Biochemist: The target is a phospholipid/glycerol acyltransferase domain-containing protein from Vibrionaceae, and the binder is an antibody Fv, numbered sequentially along each chain.
Target sequence: MIMYKIAHYLSKLLVKLLYRIDANGIEGIPETGAAVIAPNHVSYIDALLILAISKRPAKFVMWYKIYENKYLNWFFKRAGIIPIASPRESMHYFKSAFEKIEGALSNGELVVFFPEGGITHDGELQEIKGGIEYVIKKTPVPVIPVGLSGVYGSYFSRSKKKPLLGKWLRKLKIKIGDPIAPDKLSKECVYRSLKSLTESKVQYNP
Starting Fv, VH (H:) and VL (L:): VH: QVQLVQSGAEVKKPGASVKVSCKASGYTITDYFMHWVRQAPGQGLEWIGEFFSKYGLENYNEKFKSKATMTVDTSTNTAYMELSSLRSEDTAVYYCASSPYSSDYLLINYWGQGTLVTVSS VL: DIQMTQSPSSLSASVGDRVTITCSASSSDSINYWYQQKPGKAPKLLIYDASTLQSGVPSRFSGSGSGTDYTFTISSLQPEDIATYYCQQYDPTLTTFGQGTKVEIK

Co-folded model of the target and the binder:
Amino acid sequence: MIMYKIAHYLSKLLVKLLYRIDANGIEGIPETGAAVIAPNHVSYIDALLILAISKRPAKFVMWYKIYENKYLNWFFKRAGIIPIASPRESMHYFKSAFEKIEGALSNGELVVFFPEGGITHDGELQEIKGGIEYVIKKTPVPVIPVGLSGVYGSYFSRSKKKPLLGKWLRKLKIKIGDPIAPDKLSKECVYRSLKSLTESKVQYNP
Amino acid sequence: QVQLVQSGAEVKKPGASVKVSCKASGYTITDYFMHWVRQAPGQGLEWIGEFFSKYGLENYNEKFKSKATMTVDTSTNTAYMELSSLRSEDTAVYYCASSPYSSDYLLINYWGQGTLVTVSS
Amino acid sequence: DIQMTQSPSSLSASVGDRVTITCSASSSDSINYWYQQKPGKAPKLLIYDASTLQSGVPSRFSGSGSGTDYTFTISSLQPEDIATYYCQQYDPTLTTFGQGTKVEIK
């Protein structure tokens, strides 16, 4: 318990040292009860950003090849990371991931699930994969969309335009959206919510 | 004993739709991928797509993404593929195929008998 | 998309001849399978994982290769082996069949 809180605090400190974070609606993340946190995915550090703003432990769903990193696997196991693969990559990881997600949600825990399935290459929101609909059908819980913006183009993104030295303290915006009830959940609903939270303001220009 | 039995031959006009059925016995269709493959007369095999109905997962060959729709009826243990906006070039034998009870889920070792769909005016 | 080249497109051989069919893929992350299709029949799996013989398949059939290049061999062609042979290859996203090799007896 105490060591877990220390790791959480250090994560918050690390993110604040590296970034200027403007987080809106953090109180919308439930302090108790099961929910799925559904962020967009724009950088390699998105999990760290979500961890930094969370007030309670959450189980992160992570691509199995990242999970199997020989230097970090011991930490991922202790952090309760849920490795996932597509059925074509590994049926074992695929089935076990959904079993672990169902178990965590049934125990009243938070699960962080990136509905796009991968980091964007162009900074735009990608197509929402069907896994989130399956999760909510099996274990009805609210879905909390989280928009991450300002991260694309940073050193840790897939952007081809990397920032110049000395621009690492970038302003990052994190917007927590209204809960999506399980009976209203769809890929389209998640897409619209994330689009609204991450839209960089295409202003009306008559 | 695993068996895949498909619906009978169909003749359709251009612009119509057709729904091919594939009834499975000897296993539960929702627990494995169902693949759909076509073969035009005198031509090779073309993979259309796959559907893992338990998880709602579908992958389509890009060529067929707007043409084919895969569904399952769990109560009858039957897979369906609907082809829309048929053209003469959609004339082919259509197969369903699966790999039940294999640890290699990409292994396709059971095939239906094929369904000839003919599109002519 | 996986691009595949299967060669030759057709061949004729005598009974007892060694027959070799090749399949090349554009990606080395692919898994290779071989099918036999006789006229009017559905395809039949012969070889999976590039070299493993499916149960009930005669030992004259064999497969080899890795990465992008795969070979299917009939060590001694029999009259019942008249068929079209397909390689199949897939990666984490797609499945692709080769164009086929029609095998005939002279």
Structures and effects alike are computed from modelled interfaces, not measured by experiment. The first candidate carries H:F52Y + L:D91N + L:P92A, one mutation in CDR-H2 and two in CDR-L3. How does it compare with the starting design?

Structural biologist: Predicted affinity rises, so all three mutations go into the new parent. H:Phe52 lies against the target's Met91, and H:Tyr52 keeps that contact. The backbone of L:91 hydrogen-bonds to the target's Arg88 with either Asp or Asn. L:Pro92 rests on the target's Glu89, whereas the smaller L:Ala92 only grazes Arg88 and Glu89. These contacts don't explain the gain, and the three mutations can't be separated here.

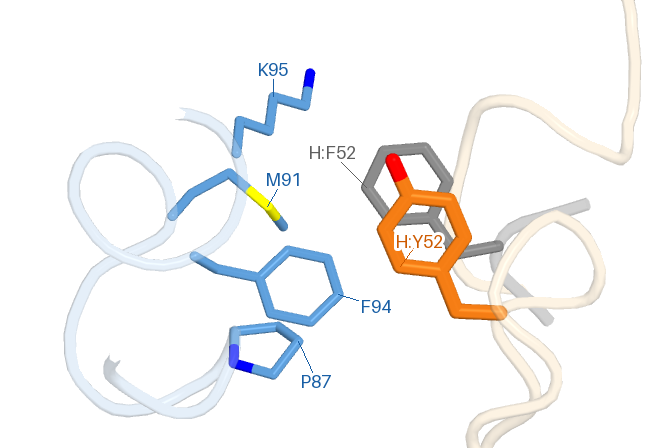
Close-up of H:F52Y near target Met91 and Phe94, with the old side chain in gray, the new one in orange and the target's residues in blue. In every panel, a dashed line is a polar contact in that particular model; only those that persist from model to model count as bonds in the text.

Biochemist: Next is H:L57Y alone, also in CDR-H2. H:Leu57 sits against the target's Pro87 and Phe94. What does a larger, aromatic side chain do there?

Structural biologist: It is predicted to improve binding, and H:Tyr57 joins the parent. The new side chain stays on Pro87 but gives up Phe94, which H:Tyr52 now covers instead. A likely reason is that tyrosine's flat ring suits the proline surface while the neighboring tyrosine takes over the phenylalanine. Because this mutation is tested alone, the predicted gain belongs to it.

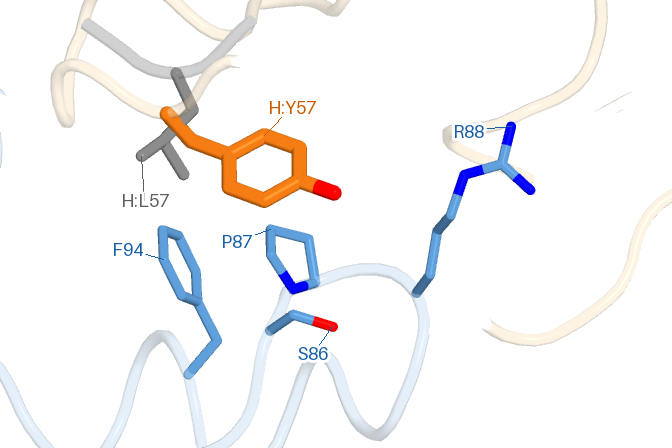
Close-up of H:L57Y with target Pro87 and Phe94.

Biochemist: H:Y105F removes one hydroxyl in CDR-H3. In the parent, H:Tyr105 touches the target's Met91 and hydrogen-bonds to its Lys95. Does the hydroxyl matter?

Structural biologist: Predicted affinity stays about the same, so the parent keeps tyrosine. H:Phe105 loses the hydrogen bond to Lys95 but holds Met91 and adds contacts with Pro87 and Arg88. The extra contact may offset the lost polar one, which would leave little net effect.

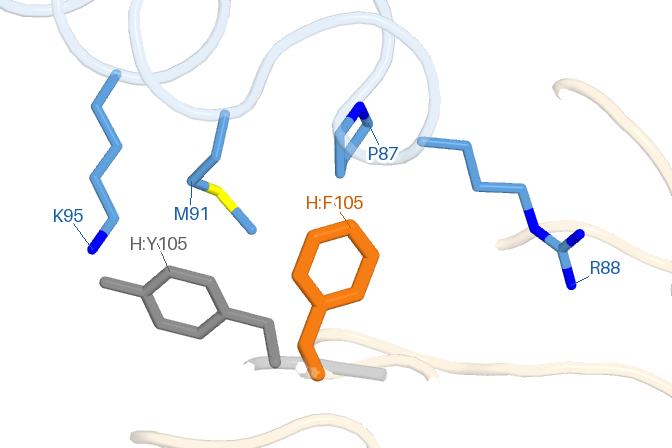
Close-up of H:Y105F with target Met91 and Lys95.

Biochemist: H:Y55L swaps an aromatic residue for a smaller aliphatic one in CDR-H2. H:Tyr55 sits among the target's Phe94, Phe98 and Tyr134. Is greasiness enough?

Structural biologist: Apparently not: the mutation is expected to reduce affinity greatly, and it is dropped. H:Leu55 still reaches the same three residues, but H:Tyr52 loses its contact with Met91. Leucine has no ring to set against this aromatic cluster, which probably contributes. Even so, the contact list changes too little to account for so large a fall.

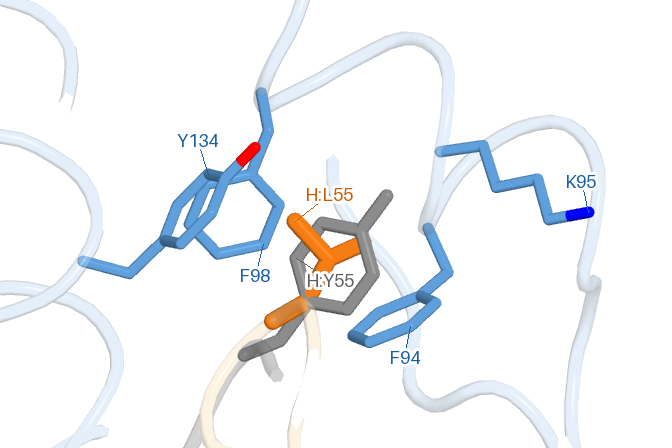
Close-up of H:Y55L with target Phe94, Phe98 and Tyr134.

Biochemist: The next candidate pairs H:G56S with L:A92P. H:Gly56, in CDR-H2, only skims the target's Gly130 and Gly131, and the light-chain mutation restores the original proline. Is there any effect?

Structural biologist: Little change is predicted, and neither mutation is kept. H:Ser56 makes firmer contact with Gly130, while L:Pro92 brushes Ser86, Arg88 and Glu89 just as alanine does. Serine is small, so it may add too little surface to matter.

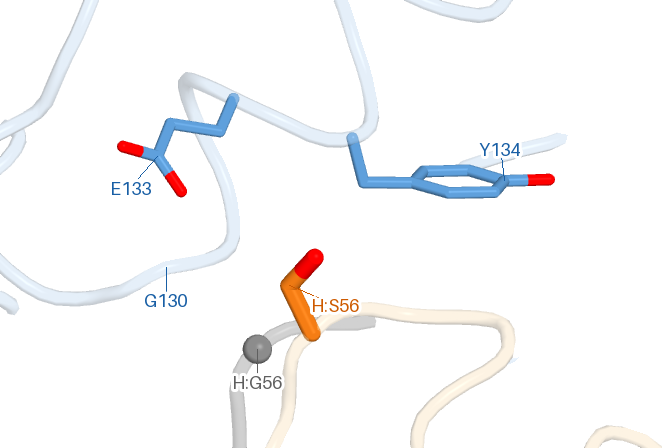
Close-up of H:G56S with target Gly130, Glu133 and Tyr134.

Biochemist: Now position 56 receives something bulkier: H:G56L, together with H:Y101Q in CDR-H3. H:Tyr101 has no lasting contact with the target. What happens?

Structural biologist: The pair is predicted to improve binding, and both mutations enter the parent. H:Leu56 now covers the target's Glu133 and Tyr134, and H:Tyr57 regains Phe94. One drawback is that H:Lys65, in the framework, comes near the target's Lys129, which has the same charge. H:Gln101 remains without a lasting contact. The new nonpolar surface at 56 is the likelier source of the gain, but the two mutations aren't tested separately.

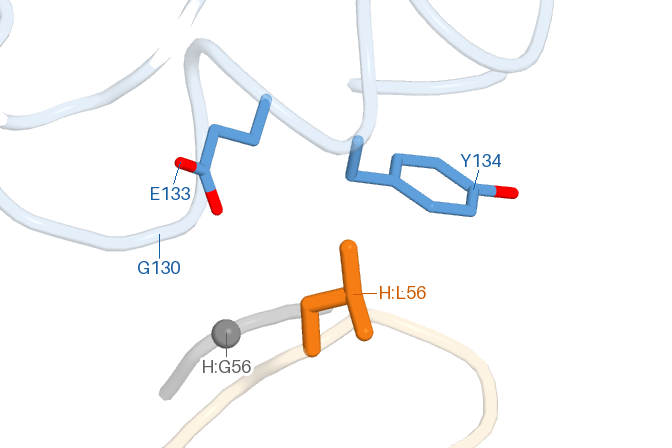
Close-up of H:G56L with target Glu133 and Tyr134.

Biochemist: L:Y90D + L:N91D + L:A92P puts two acids in CDR-L3, close to the target's Arg88. Do opposite charges help?

Structural biologist: Not noticeably; predicted affinity is about level with the parent, which stands. L:Asp90 touches Arg88 as lightly as tyrosine did, and L:Asp91 keeps the same backbone hydrogen bond. L:Pro92 also contacts the target no more than L:Ala92. Neither acid forms a salt bridge in the model, which may be why the added charge brings no visible benefit.

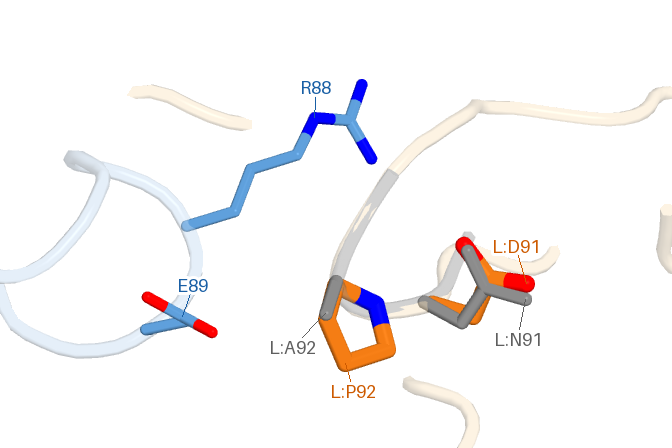
Close-up of L:A92P and L:N91D with target Arg88 and Glu89.

Biochemist: H:I108R + L:T52N changes two residues, in CDR-H3 and CDR-L2, that have no lasting target contact. Could the arginine reach something?

Structural biologist: It reaches the wrong kind of partner, yet binding is predicted to be essentially unchanged, and the parent stays. H:Arg108 approaches the target's Arg88, another positive charge, while L:Asn52 remains out of contact. Like charges should repel, but any penalty is too small to show, or is masked by the second mutation.

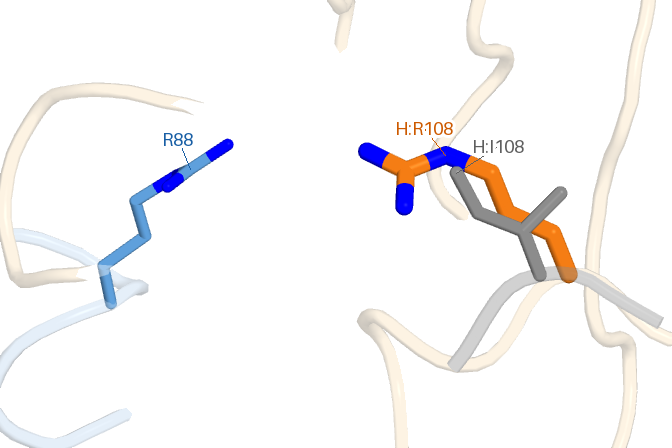
Close-up of H:I108R with target Arg88.

Biochemist: L:N91G strips the side chain from a CDR-L3 residue whose backbone hydrogen-bonds to the target's Arg88. Is the side chain needed?

Structural biologist: Seemingly not, since no real change in affinity is expected. The parent retains asparagine. L:Gly91 makes the same backbone hydrogen bond to Arg88, and a bond made by the backbone can survive the loss of the side chain.

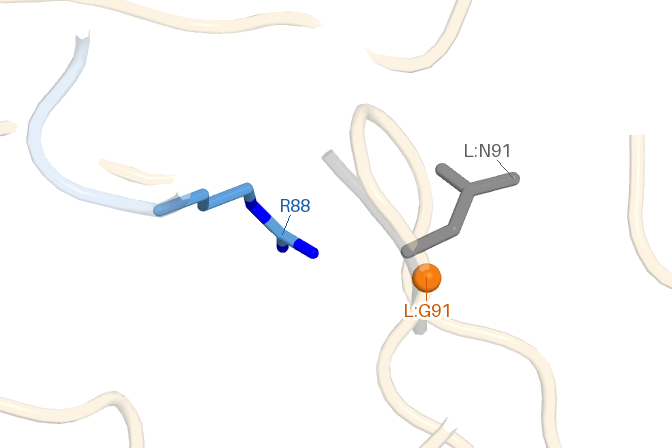
Close-up of L:N91G with target Arg88.

Biochemist: H:E50N + H:Y55K + L:Y90F is a broader change. H:Glu50, in CDR-H2, forms a salt bridge with the target's Arg88. H:Tyr55 now touches Lys95 as well as Phe94, Phe98 and Tyr134, and L:Tyr90 only brushes Arg88. How does the combination fare?

Structural biologist: Predicted affinity falls sharply, and the parent is unchanged. The model doesn't place this candidate reliably, so its new contacts can't be read. Asparagine cannot replace glutamate's charge opposite Arg88, and lysine brings a positive charge toward Lys95. Either could hurt, but the blame can't be divided among the three mutations.

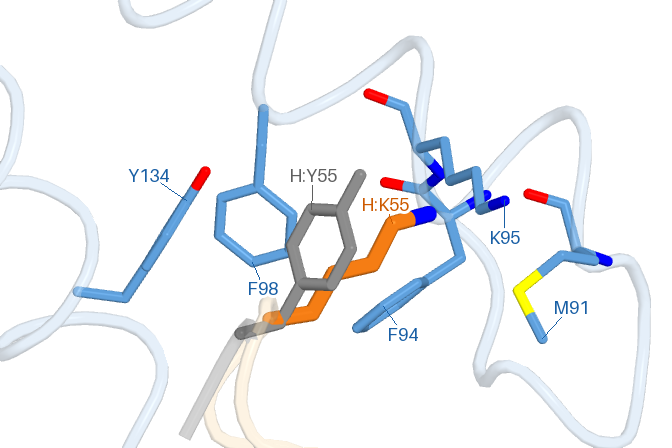
Close-up of H:Y55K, laid onto the earlier design's pose, with target Phe94, Lys95, Phe98 and Tyr134.

Biochemist: L:T52N + L:T93N + L:L94T returns to the light chain. L:Thr93 lightly touches the target's Arg88, and L:Leu94 hydrogen-bonds to it through its backbone. Does the added polarity register?

Structural biologist: Hardly; the candidate is predicted to bind about as well as the parent, which is retained. L:Asn93 still makes only a light contact, L:Thr94 preserves the backbone hydrogen bond, and L:Asn52 stays clear of the target. With the contacts unchanged, a flat result is unsurprising.

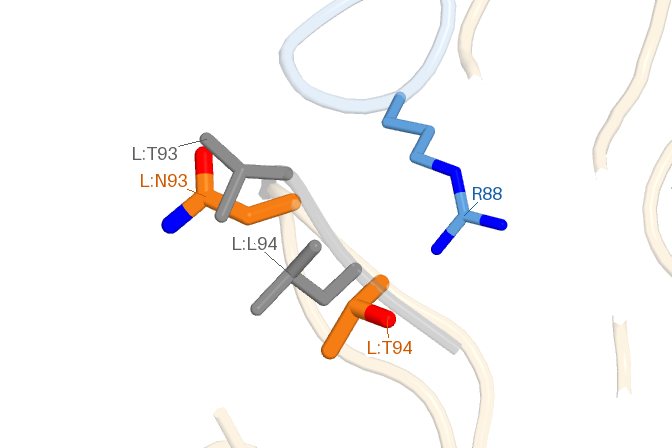
Close-up of L:L94T and L:T93N with target Arg88.

Biochemist: H:L56I + L:T93S + L:L94Y combines a reshaped aliphatic residue in CDR-H2 with two CDR-L3 mutations. Does anything shift?

Structural biologist: Predicted affinity holds roughly steady, and none of the three is adopted. H:Ile56 covers Glu133 and Tyr134 as leucine does. L:Ser93 still grazes Arg88, and L:Tyr94 keeps the backbone hydrogen bond. The larger side chain at L:94 gains no listed contact.

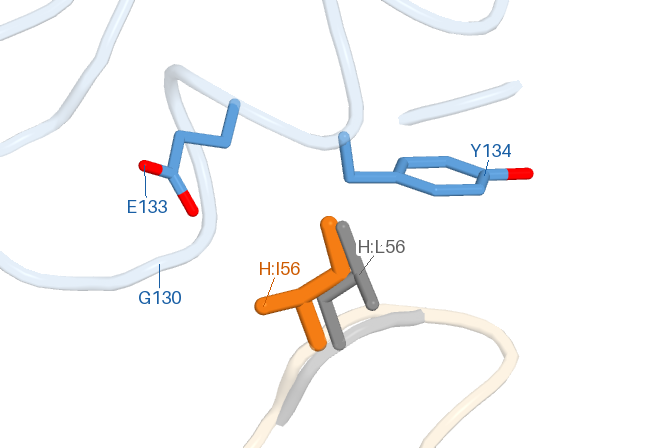
Close-up of H:L56I with target Glu133 and Tyr134, from the candidate that also changes L:93 and L:94.

Biochemist: And H:L56I on its own?

Structural biologist: On its own it is also expected to leave affinity about where it was, so leucine remains in the parent. H:Ile56 keeps Glu133 and Tyr134 and adds Gly130. The two side chains are similar in size and equally nonpolar, so they probably serve this patch equally well.

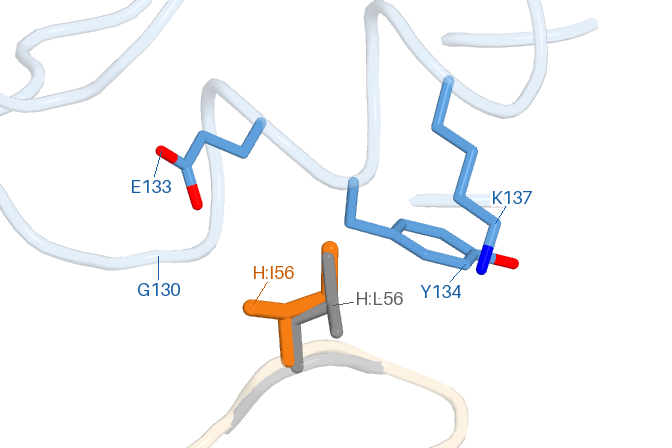
Close-up of H:L56I as a single mutation, with target Gly130, Glu133 and Tyr134.

Biochemist: H:Y55R + H:L106F puts a long, charged side chain in the aromatic pocket and a ring in CDR-H3, where H:Leu106 rests on the target's Arg88. Can arginine stand in for tyrosine?

Structural biologist: The pair is predicted to impair binding severely, and the parent stands. H:Arg55 holds Phe94 and hydrogen-bonds to Tyr134 but loses Lys95 and Phe98. H:Phe106 keeps Arg88 and adds Pro87, yet the whole binding pose shifts. Placing a positive charge near Lys95 is a plausible cause, though the two mutations aren't separated.

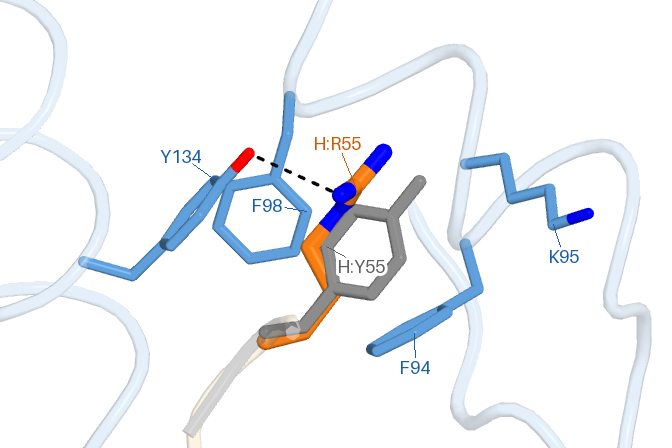
Close-up of H:Y55R with target Phe94, Lys95, Phe98 and Tyr134.

Biochemist: H:F33M + H:Y55L tries leucine at 55 again, now with a mutation in CDR-H1. H:Phe33 sits on the target's Pro87 and Met91. Does the newer parent tolerate it?

Structural biologist: No, predicted affinity falls, and both mutations are dropped. H:Met33 makes only slight contact with Pro87 and Met91. H:Leu55 reaches all four of tyrosine's partners, but H:Leu56 lets go of Glu133. Losing two aromatic rings probably weakens this surface, and leucine at 55 also did badly alone in the earlier parent. The share due to H:F33M remains unknown.

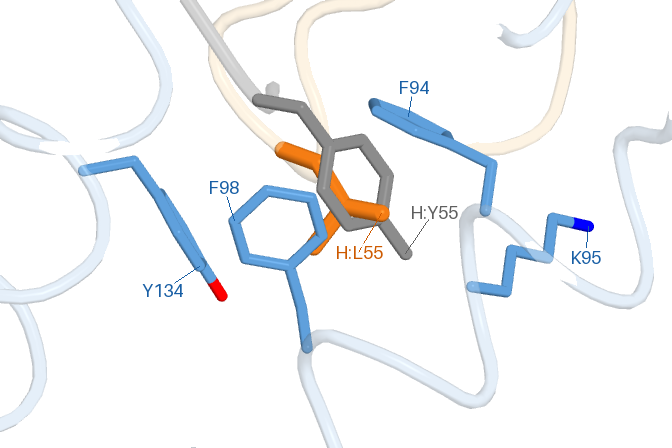
Close-up of H:Y55L, from the candidate that also carries H:F33M, with target Phe94, Lys95, Phe98 and Tyr134.

Biochemist: H:L107E + L:L94T pairs a new acid in CDR-H3 with threonine in CDR-L3. H:Leu107 has no lasting target contact. Does the charge find a partner?

Structural biologist: It finds none, and the prediction barely moves; the parent is kept. H:Glu107 stays out of contact, while L:Thr94 again makes the backbone hydrogen bond to Arg88.

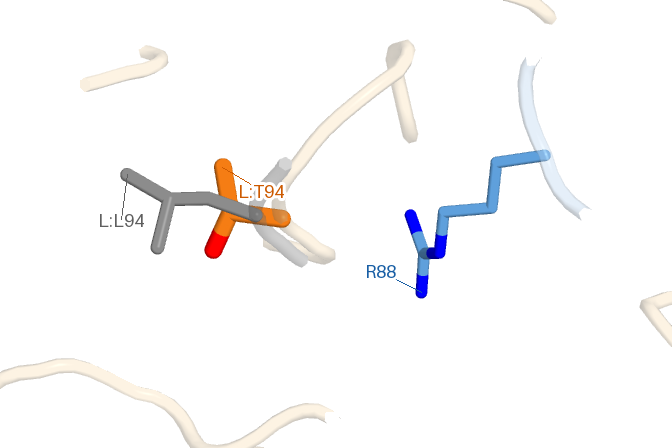
Close-up of L:L94T with target Arg88.

Biochemist: L:Y90D now comes alone. Does an acid beside Arg88 do anything without other mutations?

Structural biologist: Nothing appreciable: predicted affinity is about equal to the parent's, and tyrosine stays. L:Asp90 touches Arg88 only lightly, as L:Tyr90 does, and no salt bridge appears.

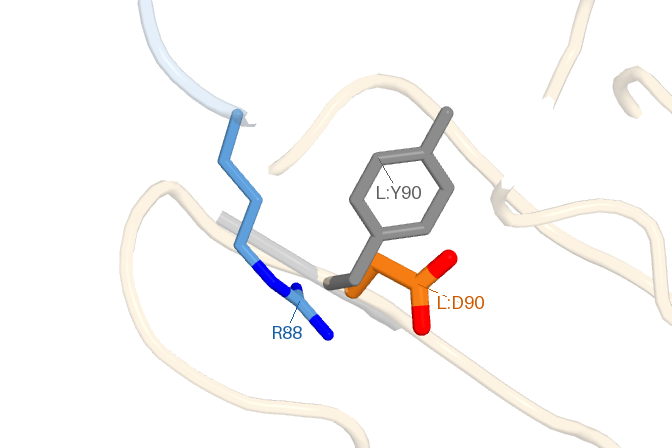
Close-up of L:Y90D with target Arg88.

Biochemist: Which design is the overall best, then?

Structural biologist: It is the parent carrying H:F52Y, H:G56L, H:L57Y, H:Y101Q, L:D91N and L:P92A. Its predicted affinity is far above the starting design's, though the modelled interface is only moderately confident.
Final Fv, VH and VL: VH: QVQLVQSGAEVKKPGASVKVSCKASGYTITDYFMHWVRQAPGQGLEWIGEFYSKYLYENYNEKFKSKATMTVDTSTNTAYMELSSLRSEDTAVYYCASSPQSSDYLLINYWGQGTLVTVSS VL: DIQMTQSPSSLSASVGDRVTITCSASSSDSINYWYQQKPGKAPKLLIYDASTLQSGVPSRFSGSGSGTDYTFTISSLQPEDIATYYCQQYNATLTTFGQGTKVEIK

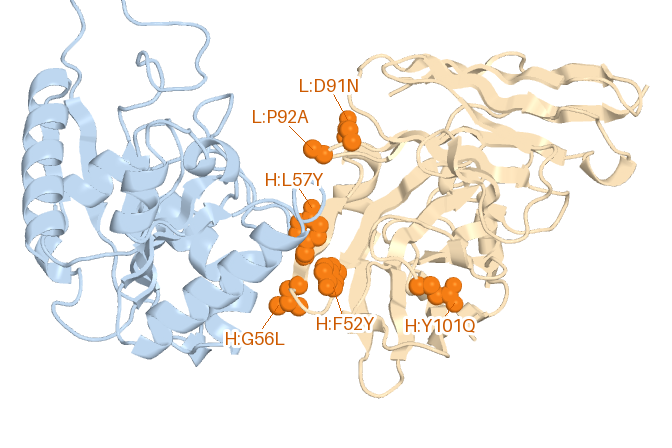
The whole final complex, with the target in pale blue, the binder in pale orange and the side chains that differ from the start as orange spheres.

Biochemist: What does this target want from a binder?

Structural biologist: The predictions favor an aromatic, mostly heavy-chain surface. Position H:55 is the most demanding: tyrosine sits among Phe94, Lys95, Phe98 and Tyr134, and every candidate with leucine, lysine or arginine there fares worse, although only leucine was tested alone. H:Tyr57 suits Pro87 and Phe94. H:Tyr52 covers Met91, Phe94 and Lys95, but its own contribution was never isolated. At H:56, leucine and isoleucine serve equally well beside Glu133 and Tyr134.

H:Phe33 and H:Glu50 look worth keeping, the first for Pro87 and Met91, the second for its salt bridge with Arg88, but each was changed only alongside a mutation at H:55. H:105 accepts tyrosine or phenylalanine.

In CDR-L3, the backbones of L:91 and L:94 hold Arg88, so their side chains can vary with little predicted effect. Acids at L:90 and L:91 bring no visible gain. The clearest things to avoid are losing the aromatic ring at H:55 and, more tentatively, putting positive charge there, close to Lys95.